The starting design is a 119-residue nanobody (VHH) directed at the nucleoside diphosphate kinase regulator from Bacteroidia.

Starting design: EVQLVESGGGLVQPGRSLTLSCAASGFTISFYIMGWYRQAPGKQRELVAAIQNSSILYADSVKGRFTISRDNAKNSIYLQMNSLRPEDTALYYCARIFGVDPDWELNYWGQGTQVTVSS

Target: MEEKIKITELDYTRLSNLVGLARKEKGIELKNLEALAHEIKRAEKVNSKEISSEFITMNSIVHVENIDTQKPMKIKIVYPKEADFTKGHVSVLSPLGSALLGYKVGDTVQFEAPRGKVSIKILAIEYQPEANGEYAI

Folding the sequences together gives this model.
């Protein structure tokens, strides 16, 4: 039995809309998009005021580590139009962003890359909007 | 079924200009980091320029001479190369760049287009 990720009700609504629009875009990689769609649909939906601060939500700033290279990264999970690789702002539709959403500190997540699986450990959440009273983002 | 098809390479004299094009299919470029790499004989492939949304990065060696641009309607990126020098001679690759990790081994690549700058 696979454990469900946790997402806020607001993030679910916005991500559902995003997925719906992205499905209509010819040329979006369907495997990653459908994997994200599946995960958010089955996810435990939590009120933004009640979600634990240990879970990654949209606009969270997180510290992660590539397990194989031991390379740490600081990233912010954002919607696609806000992505900015020079600032470490990673689209939720990217393999890395979609793999991290709704997981918690201490978890290890995996995603497929052209040369095989990549494993990422979640080290810390530096900023979660909900933990800082920002329930509309 | 990600495909990247480069064009526009050729032989040019130093000081001249070229425009490279990359047509993408199988994905929508506006959702990804797109860029140009180059590989000279005997050297490692290096990033030349990358674009995501409104953010652009250039290698120091080409800054001020090269301009990356994007046309979302044509699902294409371009590299305008001005003031070309012999050291710009390389096989130029279009890439879909994976996340914020600079590991080029995770990128999707085109087949490349040769640029040769010679007297």
């Amino acid at each position: 039995m696979e454990e469900k990720i946790k997402i806020t009700e607001l993030d679910y609504t916005r991500l559902s809309n995003l997925v719906g629009l992205a499905r209509k875009e010819k040329g979006i990689e369907l495997k990653n998009l459908e994997a994200l769609a599946h995960e958010i649909k089955r996810a435990e939906k939590v009120n933004s005021k009640e979600i634990s601060s240990e879970f990654i939500t949209m606009n969270s700033i997180v510290h992660v580590e590539n397990i194989d290279t031991q390379k740490p990264m600081k990233i912010k999970i954002v919607y696609p139009k806000e992505a900015d690789f020079t600032k470490g702002h990673v689209s939720v539709l990217s393999p890395l962003g979609s793999a991290l959403l709704g997981y918690k500190v201490g978890d290890t997540v995996q995603f497929e890359a052209p040369r095989g699986k990549v494993s990422i450990k979640i080290l810390a959440i530096e900023y979660q909007p909900e933990a800082n009273g920002e329930y509309a983002i | 079924e990600v495909q990247l098809v480069e064009s526009g390479g050729g032989l040019v004299q130093p000081g001249r200009s070229l425009t490279l094009s990359c047509a993408a299919s199988g994905f929508t470029i506006s959702f990804y980091i797109m860029g140009w790499y180059r590989q000279a004989p005997g050297k490692q492939r290096e990033l030349v320029a990358a674009i995501q949304n409104s953010s652009i990065l250039y290698a120091d060696s080409v800054k001020g001479r090269f301009t990356i641009s994007r046309d979302n309607a044509k699902n294409s990126i371009y590299l305008q190369m001005n003031s070309l020098r012999p050291e710009d001679t390389a096989l130029y690759y279009c890439a879909r760049i994976f996340g914020v990790d600079p590991d080029w081994e995770l990128n999707y690549w085109g087949q490349g287009t040769q640029v040769t700058v010679s007297s």

Residues are numbered sequentially along each chain, not by an antibody scheme. The binder's CDR1 lies against target residues Glu25 to Ile28, CDR2 follows the stretch from Pro80 to Phe85, and CDR3 reaches Glu29, Pro95 and the segment from Phe111 to Arg115. All structures and outcomes here are computed predictions, with nothing measured in a lab.

The first variant carries F31Y in CDR1, where the binder's Phe31 rests against target Glu25, Ile28, Pro80 and Leu93. The mutation appears to improve predicted binding greatly. Tyr31 keeps the contacts with Ile28, Pro80 and Leu93, adds Ala22 and Gly27, and hydrogen bonds to Glu25. Nearby, binder Thr28 gains a hydrogen bond to the Glu25 backbone, and binder Tyr32 to Glu29. The hydroxyl probably suits the polar rim of this patch while the ring still covers its nonpolar floor. This variant becomes the working design.

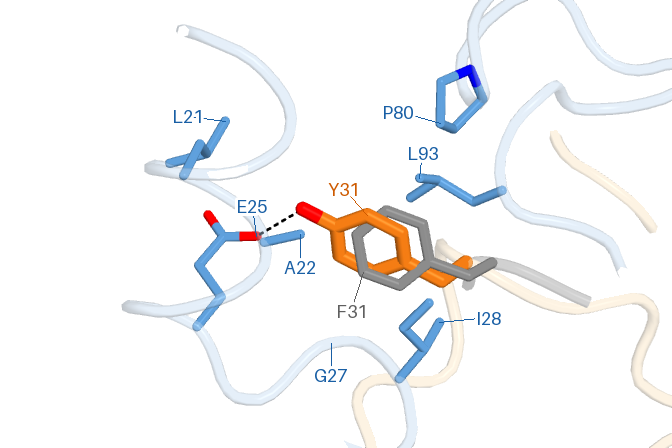
F31Y, with the old side chain in gray, the new one in orange and target residues, including Glu25, Ile28, Pro80 and Leu93, in blue. Each close-up shows one of several predicted models, with close polar atoms joined by dashes; the text counts only contacts that most of the models share.

P102G replaces a CDR3 proline that has no consistent contact with the target. When introduced into this binder, it sharply impairs predicted binding. Gly102 only grazes target Lys71 and the binder shifts, so that its Thr28 loses the bond to Glu25 and its Tyr31 leaves Ala22 and Gly27. Glycine may make the loop too flexible to hold its place. The working design keeps Pro102.

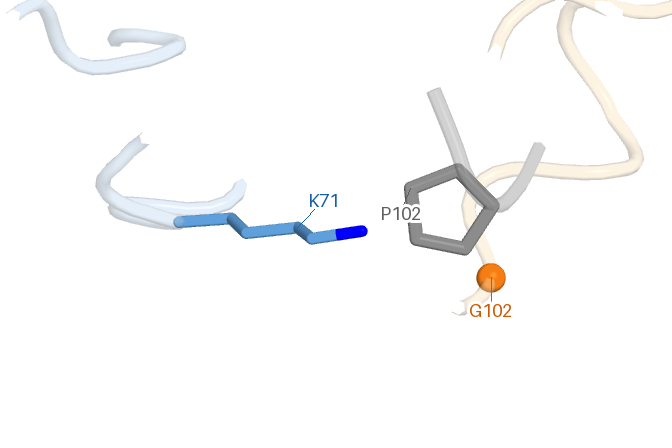
P102G, shown with target Lys71.

S55R alters CDR2, where Ser55 hydrogen bonds to target Asp84. Modelled binding after this mutation is far worse than that of the working design. Arg55 forms no salt bridge with Asp84, and instead lies against target Thr86 and hydrogen bonds to it. The same CDR1 contacts disappear as with P102G, suggesting that the long side chain disturbs how the binder sits. The mutation is dropped.

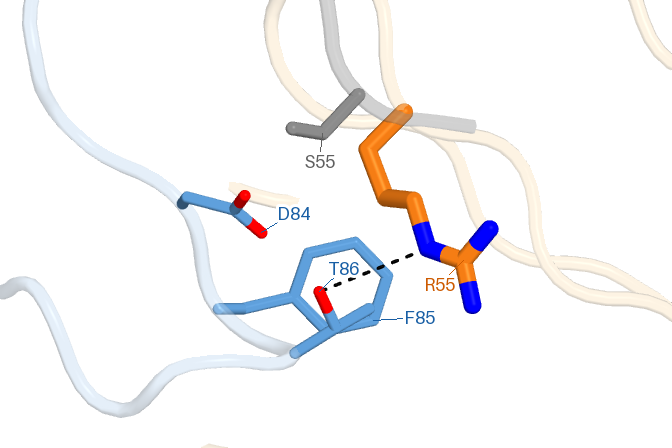
S55R beside target Asp84, Phe85 and Thr86.

S55G removes the side chain of the same serine, the partner of target Asp84. It appears to improve binding in the prediction. Gly55 merely brushes target Asp84, Phe85 and Thr86, while binder Glu105 gains a hydrogen bond to the backbone of target Arg115. Taken with the arginine result, this suggests that smallness or backbone freedom matters more here than the serine's bond. S55G is carried forward, making the working design F31Y+S55G.

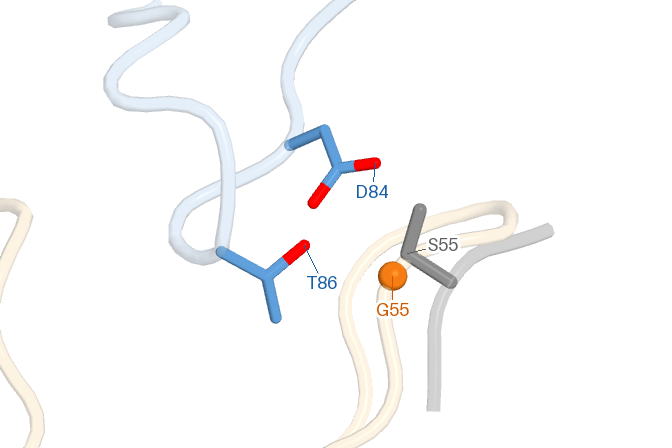
S55G beside target Asp84 and Thr86.

T28S trims a methyl group from binder Thr28, which hydrogen bonds to the backbone of target Glu25. In this binder it has essentially no effect on computed binding. Ser28 keeps that bond and also meets target Gly27, with a hydrogen bond between their backbones. The methyl seems dispensable, though the added contact brings no evident gain. Thr28 stays.

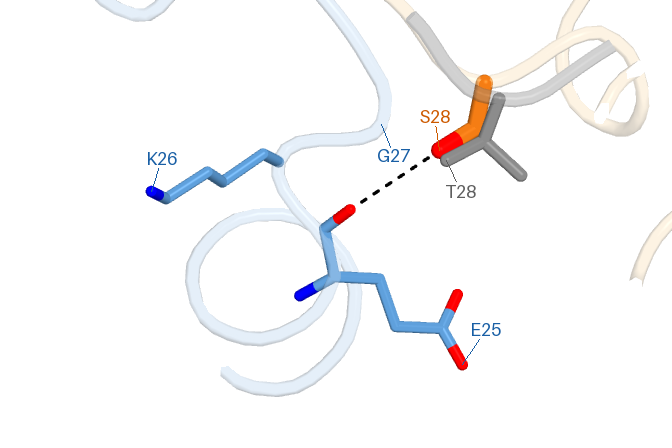
T28S with target Glu25, Lys26 and Gly27.

F98D puts an acid in place of a CDR3 ring that covers target Pro95, Phe111, Ala113 and Pro114. Predicted binding afterwards is on par with that of the working design. Asp98 retains only a faint contact with Pro95, and the salt bridge to target Arg115 passes from binder Glu105 to binder Asp103. The contacts do not explain why losing so much packing costs so little. The mutation is not adopted.

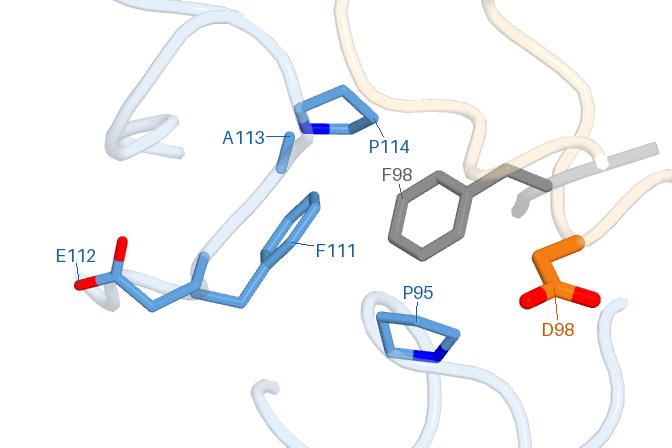
F98D with target Pro95, Phe111, Ala113 and Pro114.

Q52E changes binder Gln52, which sits against target Ala83 and Phe85 and hydrogen bonds to the Phe85 backbone. It appears to impair predicted binding severely. The binder can no longer be placed reliably, so there are no new contacts to read. Glutamate has nearly the same shape, but it cannot donate a hydrogen bond and brings a charge close to the target's backbone and Asp84, either of which could be responsible. Gln52 is retained.

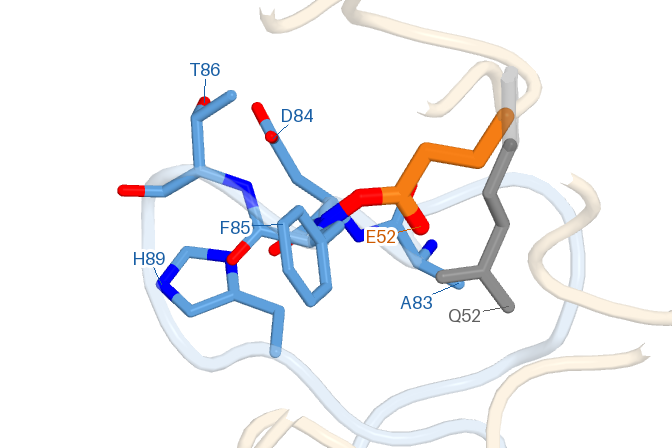
Q52E among target Ala83, Asp84, Phe85, Thr86 and His89.

P102N returns to binder Pro102, which in the current working design leans on target Phe85. Once introduced, it leaves modelled binding about unchanged. Asn102 has no lasting contact with the target. Binder Val100 trades target Val90 and Leu96 for Phe111, and binder Asp101 reaches target Met73. Proline itself thus seems unnecessary, which fits the idea that the earlier loss came from glycine's unusual flexibility. The working design is unchanged.

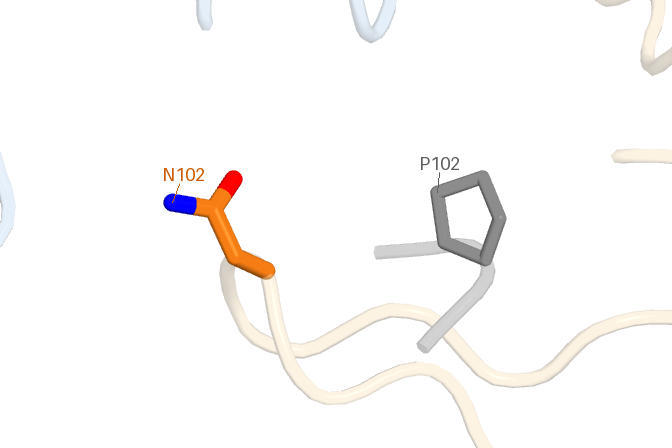
P102N, with the old binder laid onto the new pose and no target residue near enough to draw.

F98W enlarges the binder ring that lies over target Pro95, Phe111, Ala113 and Pro114. The variant is predicted to bind about as well as the working design. Trp98 touches the same residues. With aspartate, phenylalanine and tryptophan all faring alike, this position probably contributes less than its contacts suggest. Phe98 remains.

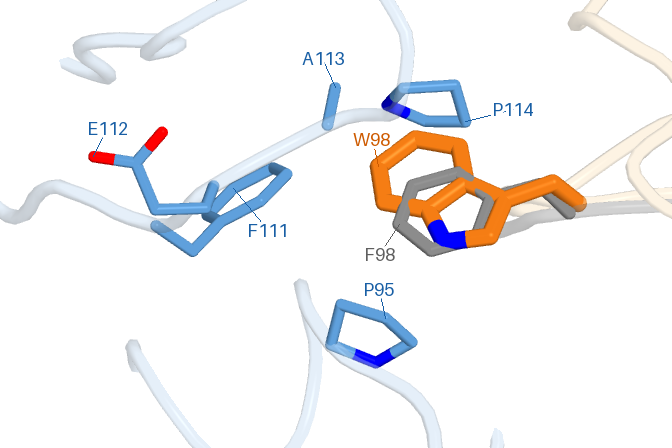
F98W with target Pro95, Phe111, Ala113 and Pro114.

F27P replaces a CDR1 residue that only skims target Lys26. It appears to impair binding in the model. Pro27 settles against target Ile28 and Glu29, but across the interface binder Glu105 loses its contact with Pro114 and its bond to the Arg115 backbone. Proline's constrained backbone, or the missing aromatic ring, may reshape CDR1 and tilt the binder. The mutation is set aside.

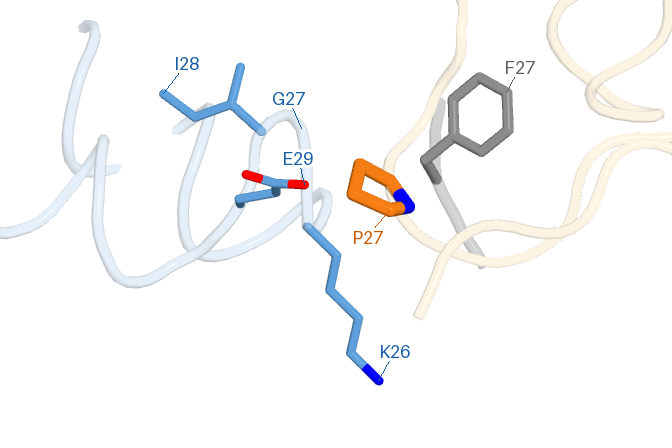
F27P alongside target Lys26, Gly27, Ile28 and Glu29.

N53S shortens binder Asn53, which touches target Lys81 and hydrogen bonds to the backbone of Pro80, Lys81 and Ala83. Placed in this binder, it greatly weakens predicted binding. No dependable arrangement of the complex emerges. Serine is polar, but its hydroxyl probably lacks the reach and bonding capacity to stand in for the amide. The working design keeps Asn53.

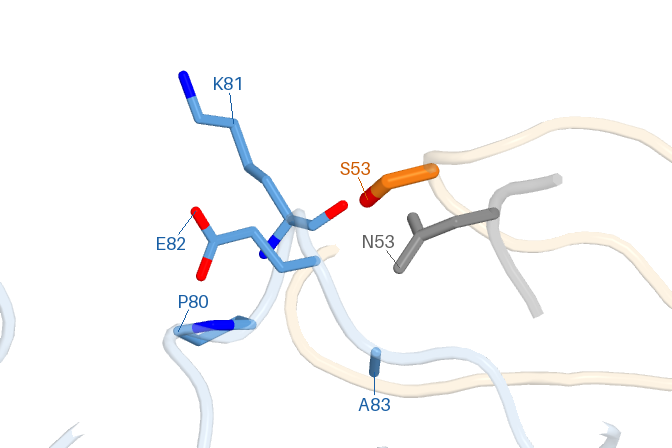
N53S facing target Pro80, Lys81, Glu82 and Ala83.

S54Y puts a large ring at binder Ser54, which makes only glancing contact with target Asp84. Computed binding after the change falls far below that of the working design. The prediction leaves the binder's position uncertain. A likely reason is that tyrosine crowds the CDR2 turn and pulls its neighbours off the target's backbone, so a light contact need not mean spare room. Ser54 stays.

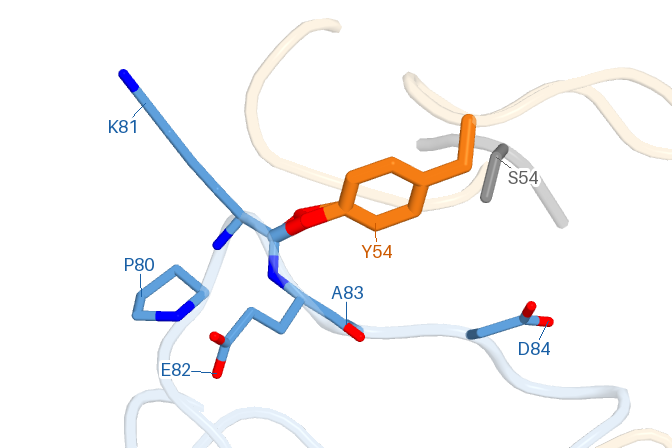
S54Y next to the target stretch from Pro80 to Asp84.

N53V swaps the binder asparagine that bonds to the backbone of target Pro80, Lys81 and Ala83 for a branched, nonpolar residue. It appears to impair modelled binding heavily. Again there is no trustworthy pose. Valine's side chain cannot form hydrogen bonds, and together with the serine result this points to a need for the amide's particular geometry. The variant is discarded.

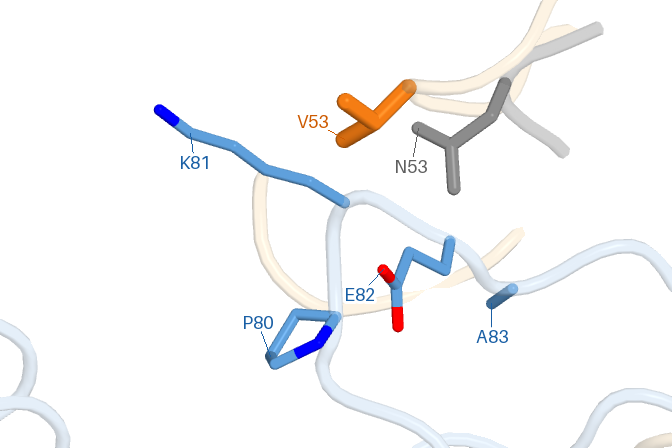
N53V facing target Pro80, Lys81, Glu82 and Ala83.

Y31R replaces binder Tyr31, which hydrogen bonds to target Glu25 and nestles among Ala22, Gly27, Ile28, Pro80 and Leu93. When introduced, it causes a large loss of predicted binding. The model finds no convincing placement for the binder. Arginine could in principle pair with Glu25, but it probably cannot cover the nonpolar patch as phenylalanine and tyrosine do. Tyr31 is kept.

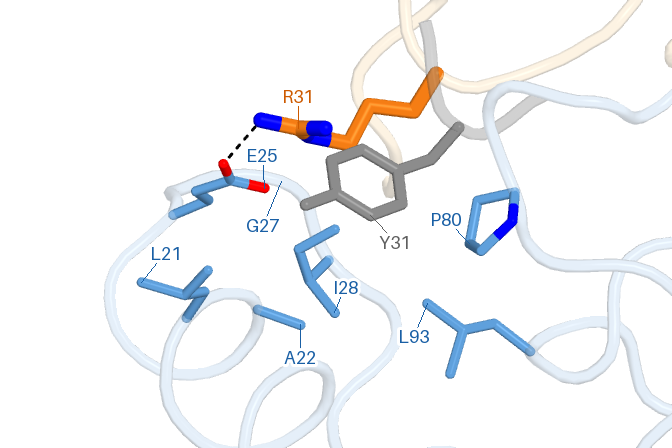
Y31R among target Ala22, Glu25, Ile28, Pro80 and Leu93.

E105W changes the CDR3 glutamate that lies against target Pro114 and Arg115, forming a salt bridge with the arginine and a hydrogen bond to its backbone. Binding is expected to be worse than that of the working design. Trp105 rests on target Phe111 and Ala113 instead, and binder Val100 loses touch with target Leu96. The new nonpolar contact apparently does not repay the lost charge pairing. The mutation is not carried forward.

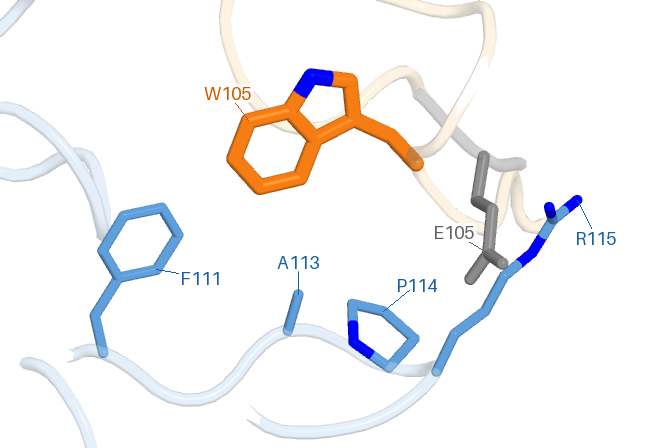
E105W with target Phe111, Ala113, Pro114 and Arg115.

The best design overall is F31Y+S55G, which has a confidently modelled interface and is predicted to bind far better than the starting design.

Final design: EVQLVESGGGLVQPGRSLTLSCAASGFTISYYIMGWYRQAPGKQRELVAAIQNSGILYADSVKGRFTISRDNAKNSIYLQMNSLRPEDTALYYCARIFGVDPDWELNYWGQGTQVTVSS

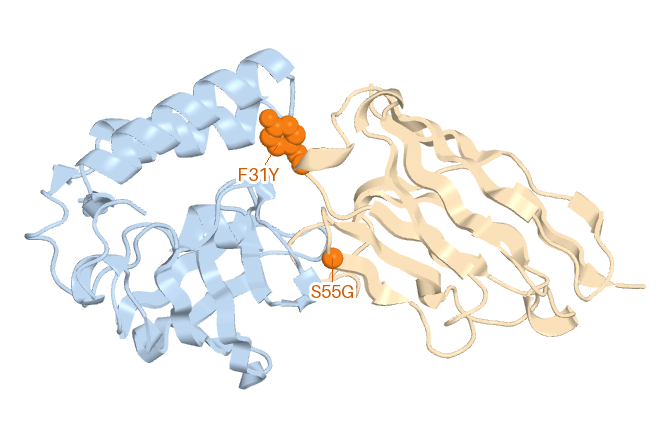
The whole final complex, with the target in pale blue, the binder in pale orange and the F31Y+S55G mutations as orange spheres.

Against this target, the predictions favor an aromatic ring at binder position 31, best of all tyrosine among those tried, covering target Ile28, Pro80 and Leu93 while bonding to Glu25. In CDR2 they favor the neutral amides Gln52 and Asn53, which bond to the target's backbone between Pro80 and Phe85, followed by small residues: serine at 54 and glycine at 55. Binder Ile33, Ala50 and Leu57 also surround target Phe85, though their importance is untested. In CDR3, an acidic side chain within reach of target Arg115 seems useful, as Glu105 provides.

There is latitude at binder position 98, and serine at 28 or asparagine at 102 is tolerated, all without predicted gain. The changes to avoid are arginine at 31, a negative charge at 52, loss of the amide at 53, bulk at 54 or 55, proline at 27, glycine at 102 and tryptophan in place of the acid at 105.